Scientist: An aspartate in one of the target's loops is approached by polar side chains from both of the binder's helices. The target is a Roadblock/LAMTOR2 domain-containing protein, and the binder is a 94-residue minibinder.

The target sequence: MAKIDDVMQEFLNNVDEVLMSMIVNLDDAIPITGHTTDESIDVTVPLAFLTEVARKAMSATENAGLGACEDVLLTTSDHFIIIRIIPNSNYVHIVVLTRKGNWGVTKILMGKFAPKFREALP

The starting binder: SALERELRRLQREARRYQRKMIRIIARMRRQGVRAYLVYINSSGEFSYKVKVEPSSGLSPEVERDLRELRRLVRRYGRVAKRVLEARERIAEAR

Co-folded model of the target and the binder:
Amino acid sequence: MAKIDDVMQEFLNNVDEVLMSMIVNLDDAIPITGHTTDESIDVTVPLAFLTEVARKAMSATENAGLGACEDVLLTTSDHFIIIRIIPNSNYVHIVVLTRKGNWGVTKILMGKFAPKFREALP
Amino acid sequence: SALERELRRLQREARRYQRKMIRIIARMRRQGVRAYLVYINSSGEFSYKVKVEPSSGLSPEVERDLRELRRLVRRYGRVAKRVLEARERIAEAR
């Protein structure tokens, strides 16, 4: 199991209600590691669109002079979606939770794990 | 560099497959059929499996779409693997 897969497993051991957790390259939306727990969730379409959301958020905060975007929260009728930009990399951590999930706790943990993911990235 | 040019080529190809799969999935959805890709990580090897709901009683038009989708998913999986390998090789060269 690759080192980044170990970091992902450690993250997942600390978070409940995760439907999807992926480390994804911003240029191609291809995950380098990931996990899904709900076989009904589409991976490819959400990752393609969510990486576009991440890039737009990064551009918006930078061009508006508001500093570097750290994360994005999307609250939909069915899910919480959290995108963590991994500093000094071309990668994002994307987590999709059920609405029973604690997005605040999850967001904090994604921030704490970002350095571990960064260290394991190529 | 040659590695970086190859990576960019593979990335463009991967995104082309993504767009084609998205169009087919949307078309099948308009016909009442949900098609989706399940991400599988087996011993560090990634692959995608196509699932459909409903899984039977599909019209001939949807059956053609499903066959095309499965072909695209296989090709996409191969390109995605090549992207990951190319990125790793670039990182090793630093």
């Amino acid at each position: 199991m690759a080192k980044i897969d170990d970091v992902m497993q450690e993250f997942l051991n600390n978070v409940d209600e995760v439907l999807m957790s992926m480390i994804v390259n911003l240029d191609d939306a291809i995950p380098i590691t990931g996990h899904t727990t709900d076989e009904s969730i589409d991976v490819t379409v959400p990752l393609a669109f969510l990486t576009e959301v991440a890039r737009k958020a990064m551009s918006a905060t930078e061009n508006a002079g508001l500093g570097a975007c750290e994360d994005v929260l999307l609250t939909t009728s069915d899910h919480f979606i959290i995108i963590r930009i991994i500093p000094n990399s071309n990668y994002v951590h994307i987590v999709v939770l059920t609405r029973k999930g604690n997005w605040g706790v999850t967001k904090i943990l994604m921030g704490k794990f970002a350095p571990k993911f960064r260290e394991a990235l190529p | 560099s040659a590695l970086e040019r190859e990576l960019r080529r593979l990335q463009r190809e991967a995104r082309r497959y993504q767009r084609k799969m998205i169009r087919i999935i949307a078309r099948m959805r308009r016909q009442g059929v949900r098609a989706y890709l399940v991400y599988i990580n087996s011993s560090g090897e990634f692959s995608y499996k196509v699932k459909v709901e409903p899984s039977s009683g599909l019209s001939p038009e949807v059956e053609r779409d499903l066959r095309e989708l499965r072909r695209l998913v296989r090709r996409y999986g191969r390109v995605a693997k090549r992207v990951l390998e190319a990125r790793e090789r670039i990182a090793e060269a630093r």

How do they meet?

Colleague: That aspartate is the target's D28. The binder's second helix covers the target's nearby I30 and I32, while binder residues 36 to 39 run alongside the target's 39 to 44. All structures and binding outcomes here are computational estimates, and none has been measured.

Scientist: What does the binder swap S43N do?

Colleague: S43 sits in a loop with no lasting target contact. Predicted binding is essentially unchanged. Asparagine finds no partner either, so the start remains the working design.

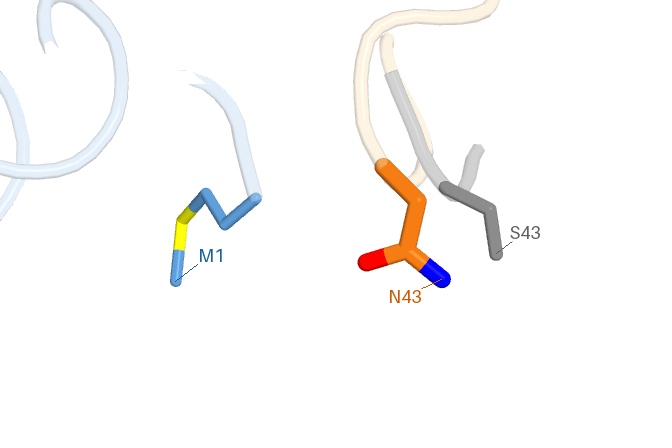
S43N near the target's M1, with the old side chain gray, the new one orange and target residues blue. Throughout, dashed lines are the polar contacts of just the one model drawn; the text counts only contacts that most of the models share.

Scientist: What about Q11L, R15G and A91I together?

Colleague: In the first helix, Q11 hydrogen-bonds to the target's D28, and R15 to its D27 backbone. A91, in the second helix, rests on the target's P122. This candidate's predicted binding is much weaker, with no reliable placement on the target. Losing those hydrogen bonds is a plausible cause, but the swaps can't be separated here.

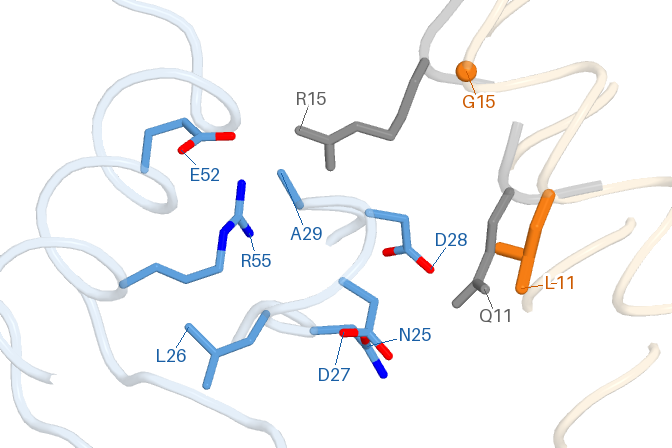
Q11L and R15G beside the target's loop from N25 to A29.

Scientist: And Y39K with A80N?

Colleague: Y39 lies against the target's M22, P31, G34 and V43, and A80, in the second helix, against its I30. Predicted binding weakens. K39 touches only the target's D42, while N80 stays on I30. The first helix gains some packing, but R15 loses its hydrogen bond. Both swaps bring polar groups to largely nonpolar surface, which probably suits neither.

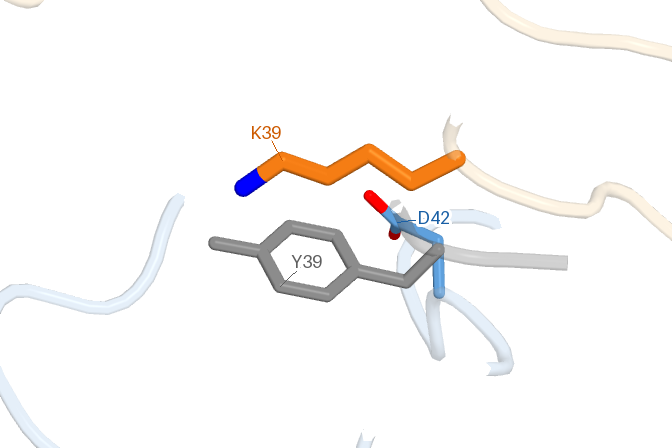
Y39K with the target's D42.

Scientist: How does R87I with E92A fare?

Colleague: Both are in the second helix. R87 forms a salt bridge with the target's D28, hydrogen-bonds to its Y91 and touches its N25; E92 has no regular partner. The pair gives stronger predicted binding and enters the working design. I87 gives up those contacts to lean on the target's P122, and A92 stays free. Perhaps nonpolar packing is worth more here than an exposed salt bridge, though E92A could contribute.

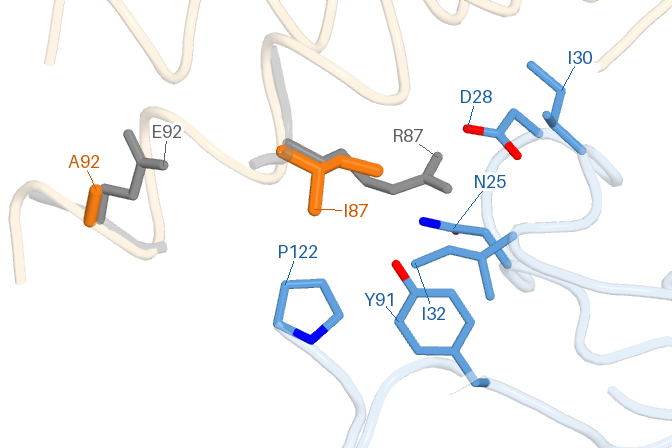
R87I and E92A with the target's N25, D28, Y91 and P122.

Scientist: What happens with Y36L and K49R?

Colleague: Y36, on the first strand, lies over the target's S40 and D42, and K49 makes a salt bridge with its E39. Predicted binding falls sharply. The binder sits differently, with L36 grazing the target's L74 to T76 and R49 unpaired. The ring may help hold the original position, but either swap could be responsible.

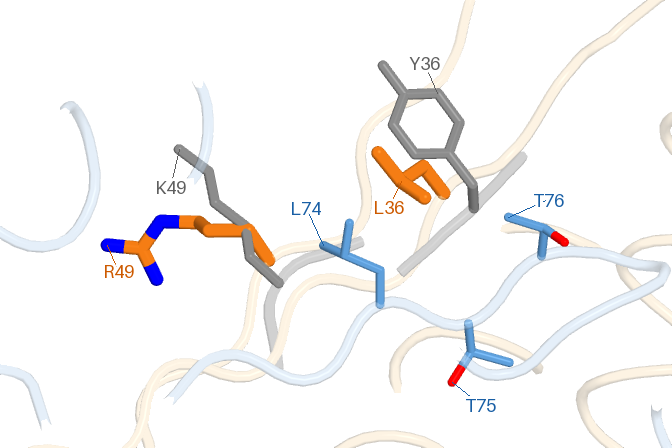
Y36L and K49R with the target's L74, T75 and T76.

Scientist: Take M21T, F46M and A91I.

Colleague: M21, in the first helix, brushes the target's T44. F46, on the third strand, contacts its I32, and A91 its P122. Far weaker binding is predicted, and no dependable arrangement emerges. Both candidates containing A91I have lost their placement, so a bulkier residue may crowd P122, but that swap has not appeared alone.

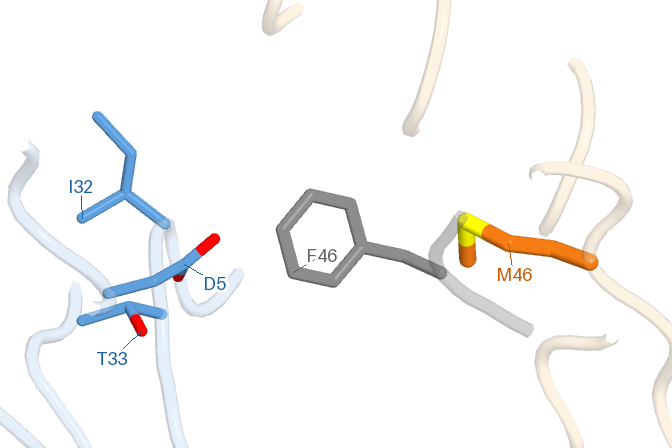
F46M near the target's D5, I32 and T33.

Scientist: And L37M plus A80I?

Colleague: L37, in a loop, hydrogen-bonds through its backbone to the target's D42 and V43 and rests against its T44. A80 faces the target's I30. Predicted binding is much weaker, and the complex is too uncertain to read contacts from. Isoleucine might not fit the alanine's space, or flexible methionine might loosen the loop.

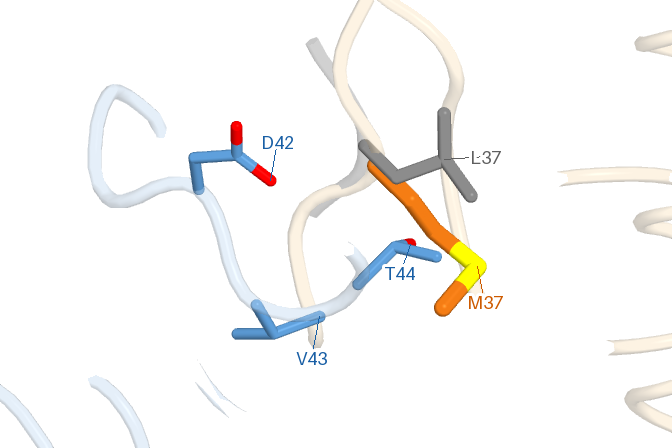
L37M with the target's D42, V43 and T44.

Scientist: Suppose L37Q comes with V38A?

Colleague: L37 makes that backbone pairing, and V38 touches the target's E39. The candidate is predicted to bind far more weakly. The binder shifts: Q37 pairs with the target's T75, A38 skims its V72 to L74, and Y39 leaves its G34. Nonpolar bulk in this loop may help keep it aligned.

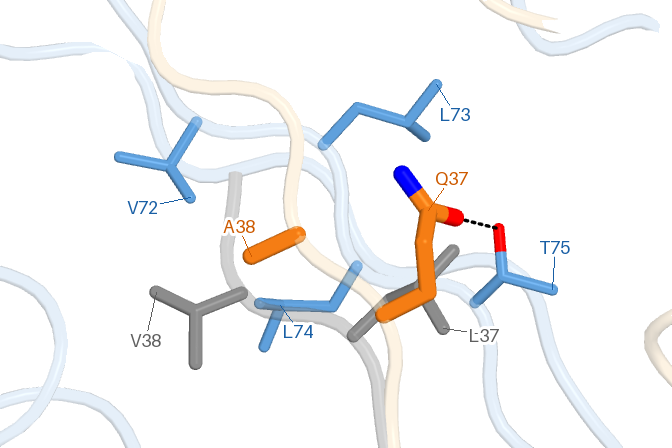
L37Q and V38A with the target's V72 to T75.

Scientist: What of Y76W with I87R?

Colleague: Y76, in the second helix, just reaches the target's I30, and I87 sits on its P122. Predicted binding comes out weaker. W76 still only grazes I30, and R87 recovers its old partners, but the binder loses packing on the target's T44 and E39, along with K51's salt bridge to E39. That fits a preference for isoleucine at 87, although the tryptophan clouds the comparison.

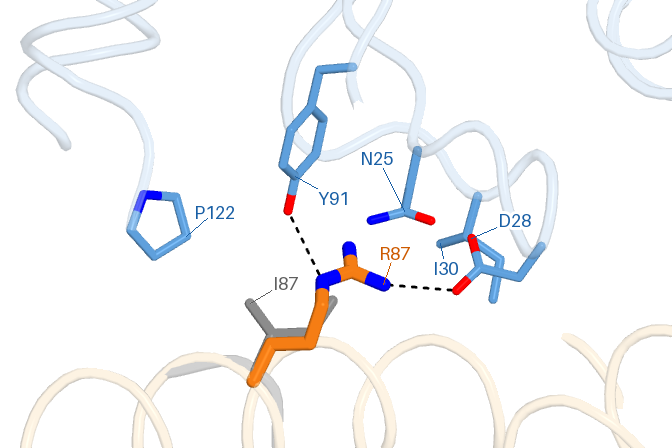
I87R with the target's N25, D28, I30, Y91 and P122.

Scientist: How about Y36F and V38T?

Colleague: Y36 covers the target's S40 and D42, and V38 meets its E39. Predicted binding hardly moves, so the working design stands. F36 touches the same residues more lightly, and T38 keeps E39. The tyrosine hydroxyl seems dispensable, and threonine preserves valine's branched shape.

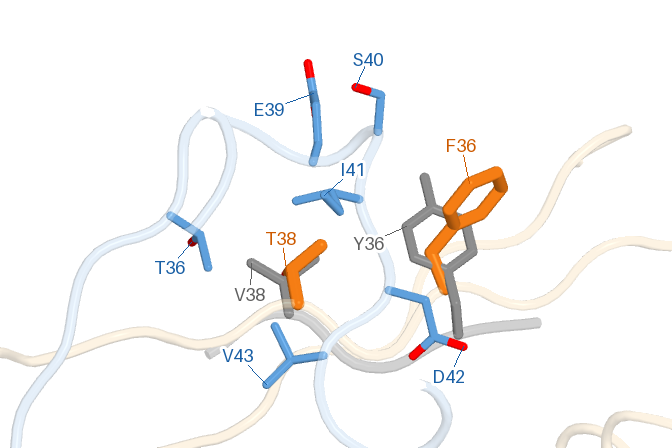
Y36F and V38T with the target's E39 to V43.

Scientist: What does S43N do in the current working design?

Colleague: S43 still has no steady partner. Predicted binding stays level, N43 makes no lasting contact, and the swap is left out.

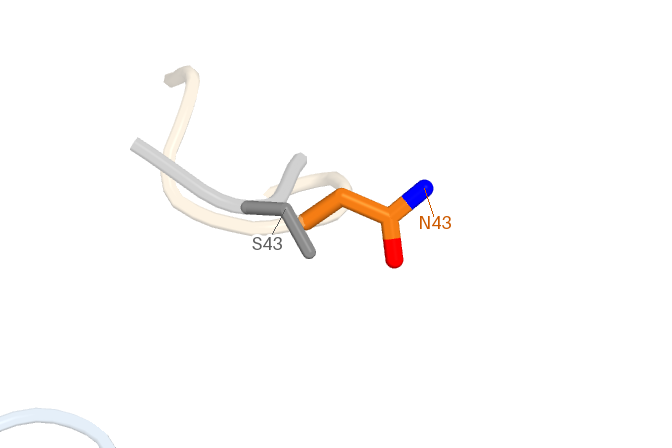
S43N, with no target residue near enough to draw.

Scientist: And Y39T with N41A?

Colleague: Y39 spans the target's M22, P31, G34 and V43, while N41, on the second strand, brushes its D5, T33 and G34. Predicted binding weakens greatly. The binder slips, leaving T39 grazing the target's T36 and A41 its G34. L37's backbone bonds and K51's salt bridge disappear. Threonine is probably too small to replace the ring, though N41A may share the blame.

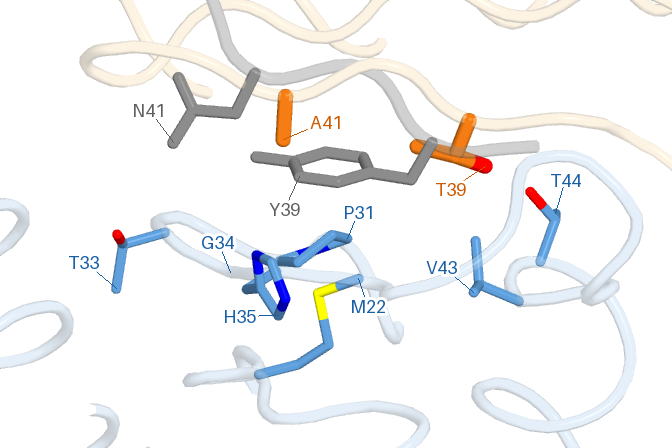
Y39T and N41A with the target's M22, P31, G34 and V43.

Scientist: What about L37I alone?

Colleague: L37 bonds to the target's D42 and V43 and lies against its T44. Here predicted binding is stronger, and the swap joins the working design. I37 keeps those contacts and extends the backbone pairing to T44. Elsewhere, I22 reaches the target's F49, I40 its E39 and Y76 its T44. Isoleucine branches close to the backbone and favors an extended chain, which may suit this pairing better than leucine, methionine or glutamine.

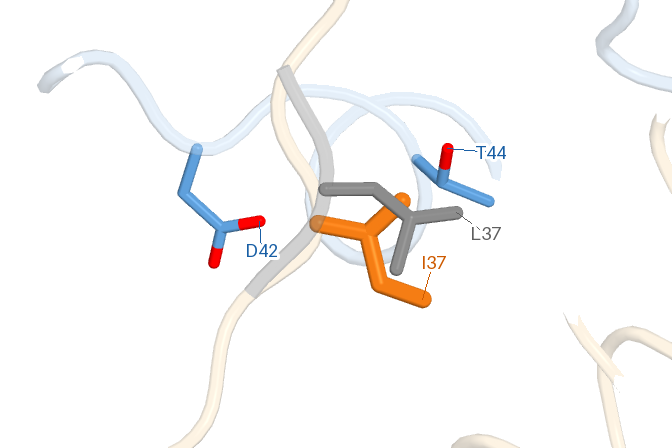
L37I with the target's D42 and T44.

Scientist: How do M21I and I25Q compare?

Colleague: These first-helix residues lightly touch the target, M21 at T44 and I25 at V45. There is little difference in predicted binding, and neither is kept. I21 settles against T44, Q25 hydrogen-bonds to the target's D42, and N41 and Y48 gain contacts. But the new packing by I22, I40 and Y76 goes, so gains and losses may cancel.

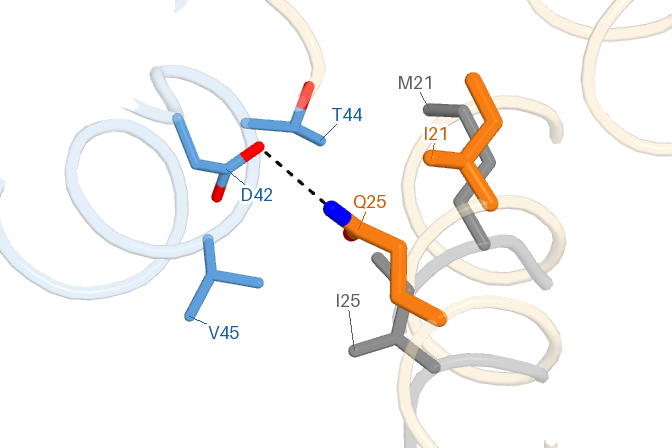
M21I and I25Q with the target's D42, T44 and V45.

Scientist: What if Y36F, V38P and S43N are combined?

Colleague: Y36 rests on the target's S40 and D42, V38 on its E39 and I41, and S43 is free. Predicted binding strengthens, and all three enter the working design. F36 keeps its partners, P38 retains E39, N43 remains free, and I37 gains a backbone hydrogen bond to the target's T44. Proline may stiffen the loop in a useful shape. The other swaps appeared earlier in neutral candidates, which points toward V38P without isolating it.

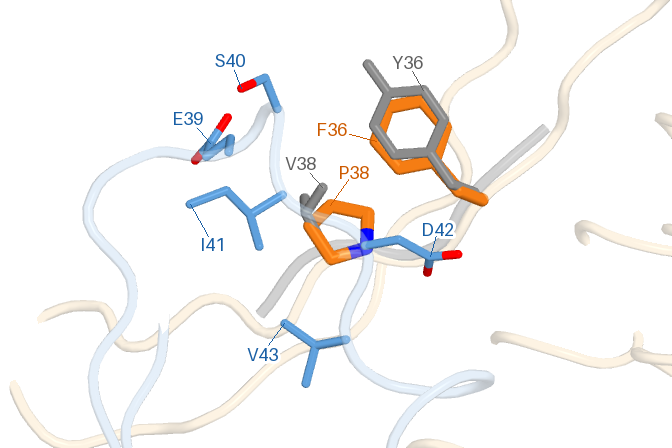
V38P and Y36F with the target's E39 to V43.

Scientist: And Q11L by itself?

Colleague: Q11 both lies against the target's D28 and hydrogen-bonds to it. Predicted binding is far weaker, with no trustworthy placement, so we keep glutamine. Leucine can't donate a hydrogen bond and would probably leave the carboxylate covered but unsatisfied. This swap could also have been enough to explain the earlier result with R15G and A91I.

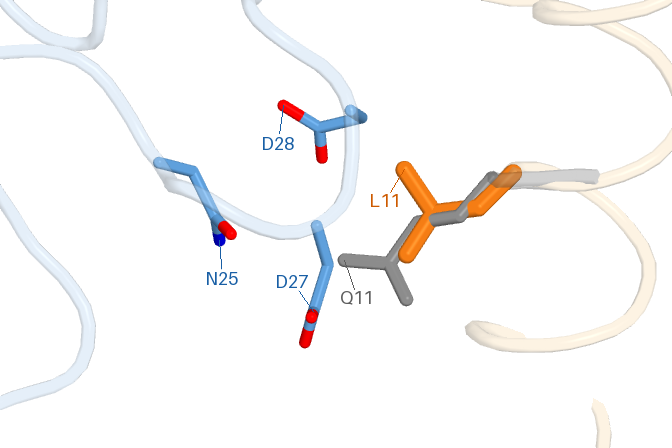
Q11L with the target's N25, D27 and D28.

Scientist: What does F46G do?

Colleague: By now F46 only skims the target's I32 and T33. Predicted binding is about the same, and the working design keeps phenylalanine. G46 has no lasting contact, while N41 hydrogen-bonds to the backbone of the target's G34. The ring seems to add little, which makes F46M a less likely cause of the earlier loss.

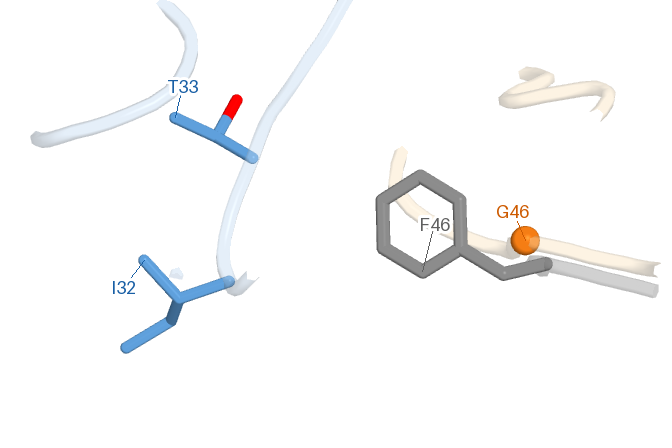
F46G with the target's I32 and T33.

Scientist: Which design comes out best overall?

Colleague: The one carrying Y36F, L37I, V38P, S43N, R87I and E92A. Its predicted binding is much stronger than the start's, and its interface is modelled with confidence.

Its sequence: SALERELRRLQREARRYQRKMIRIIARMRRQGVRAFIPYINSNGEFSYKVKVEPSSGLSPEVERDLRELRRLVRRYGRVAKRVLEAIERIAAAR

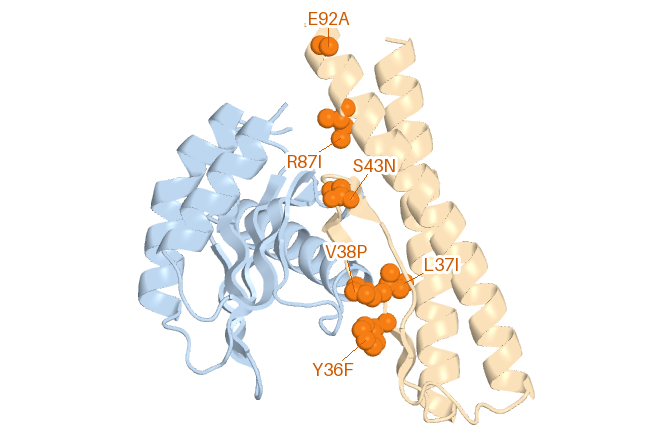
The final complex, with the target pale blue, the binder pale orange and side chains that differ from the start as orange spheres.

Scientist: So what does this target want from a binder?

Colleague: The predictions favor a hydrogen-bond donor facing the target's D28, supplied by Q11, with R15 and Q18 bonding to that loop's backbone. They favor backbone pairing with the target's D42 to T44, using isoleucine at binder position 37, an aromatic ring at 36 and probably proline at 38. Tyrosine at 39 covers the target's M22, P31, G34 and V43, and K51 pairs with its E39. Along the second helix, they favor nonpolar side chains: A80, V83 and L84 on the target's I30, and I87 and A91 on its P122. Binder positions 43 and 46 look tolerant.

The clearest thing to avoid is leucine at 11. Replacing the rings at 36 or 39 with nonaromatic residues, putting methionine or glutamine at 37, or enlarging 80 or 91 also goes with weaker predicted binding, though always alongside other swaps.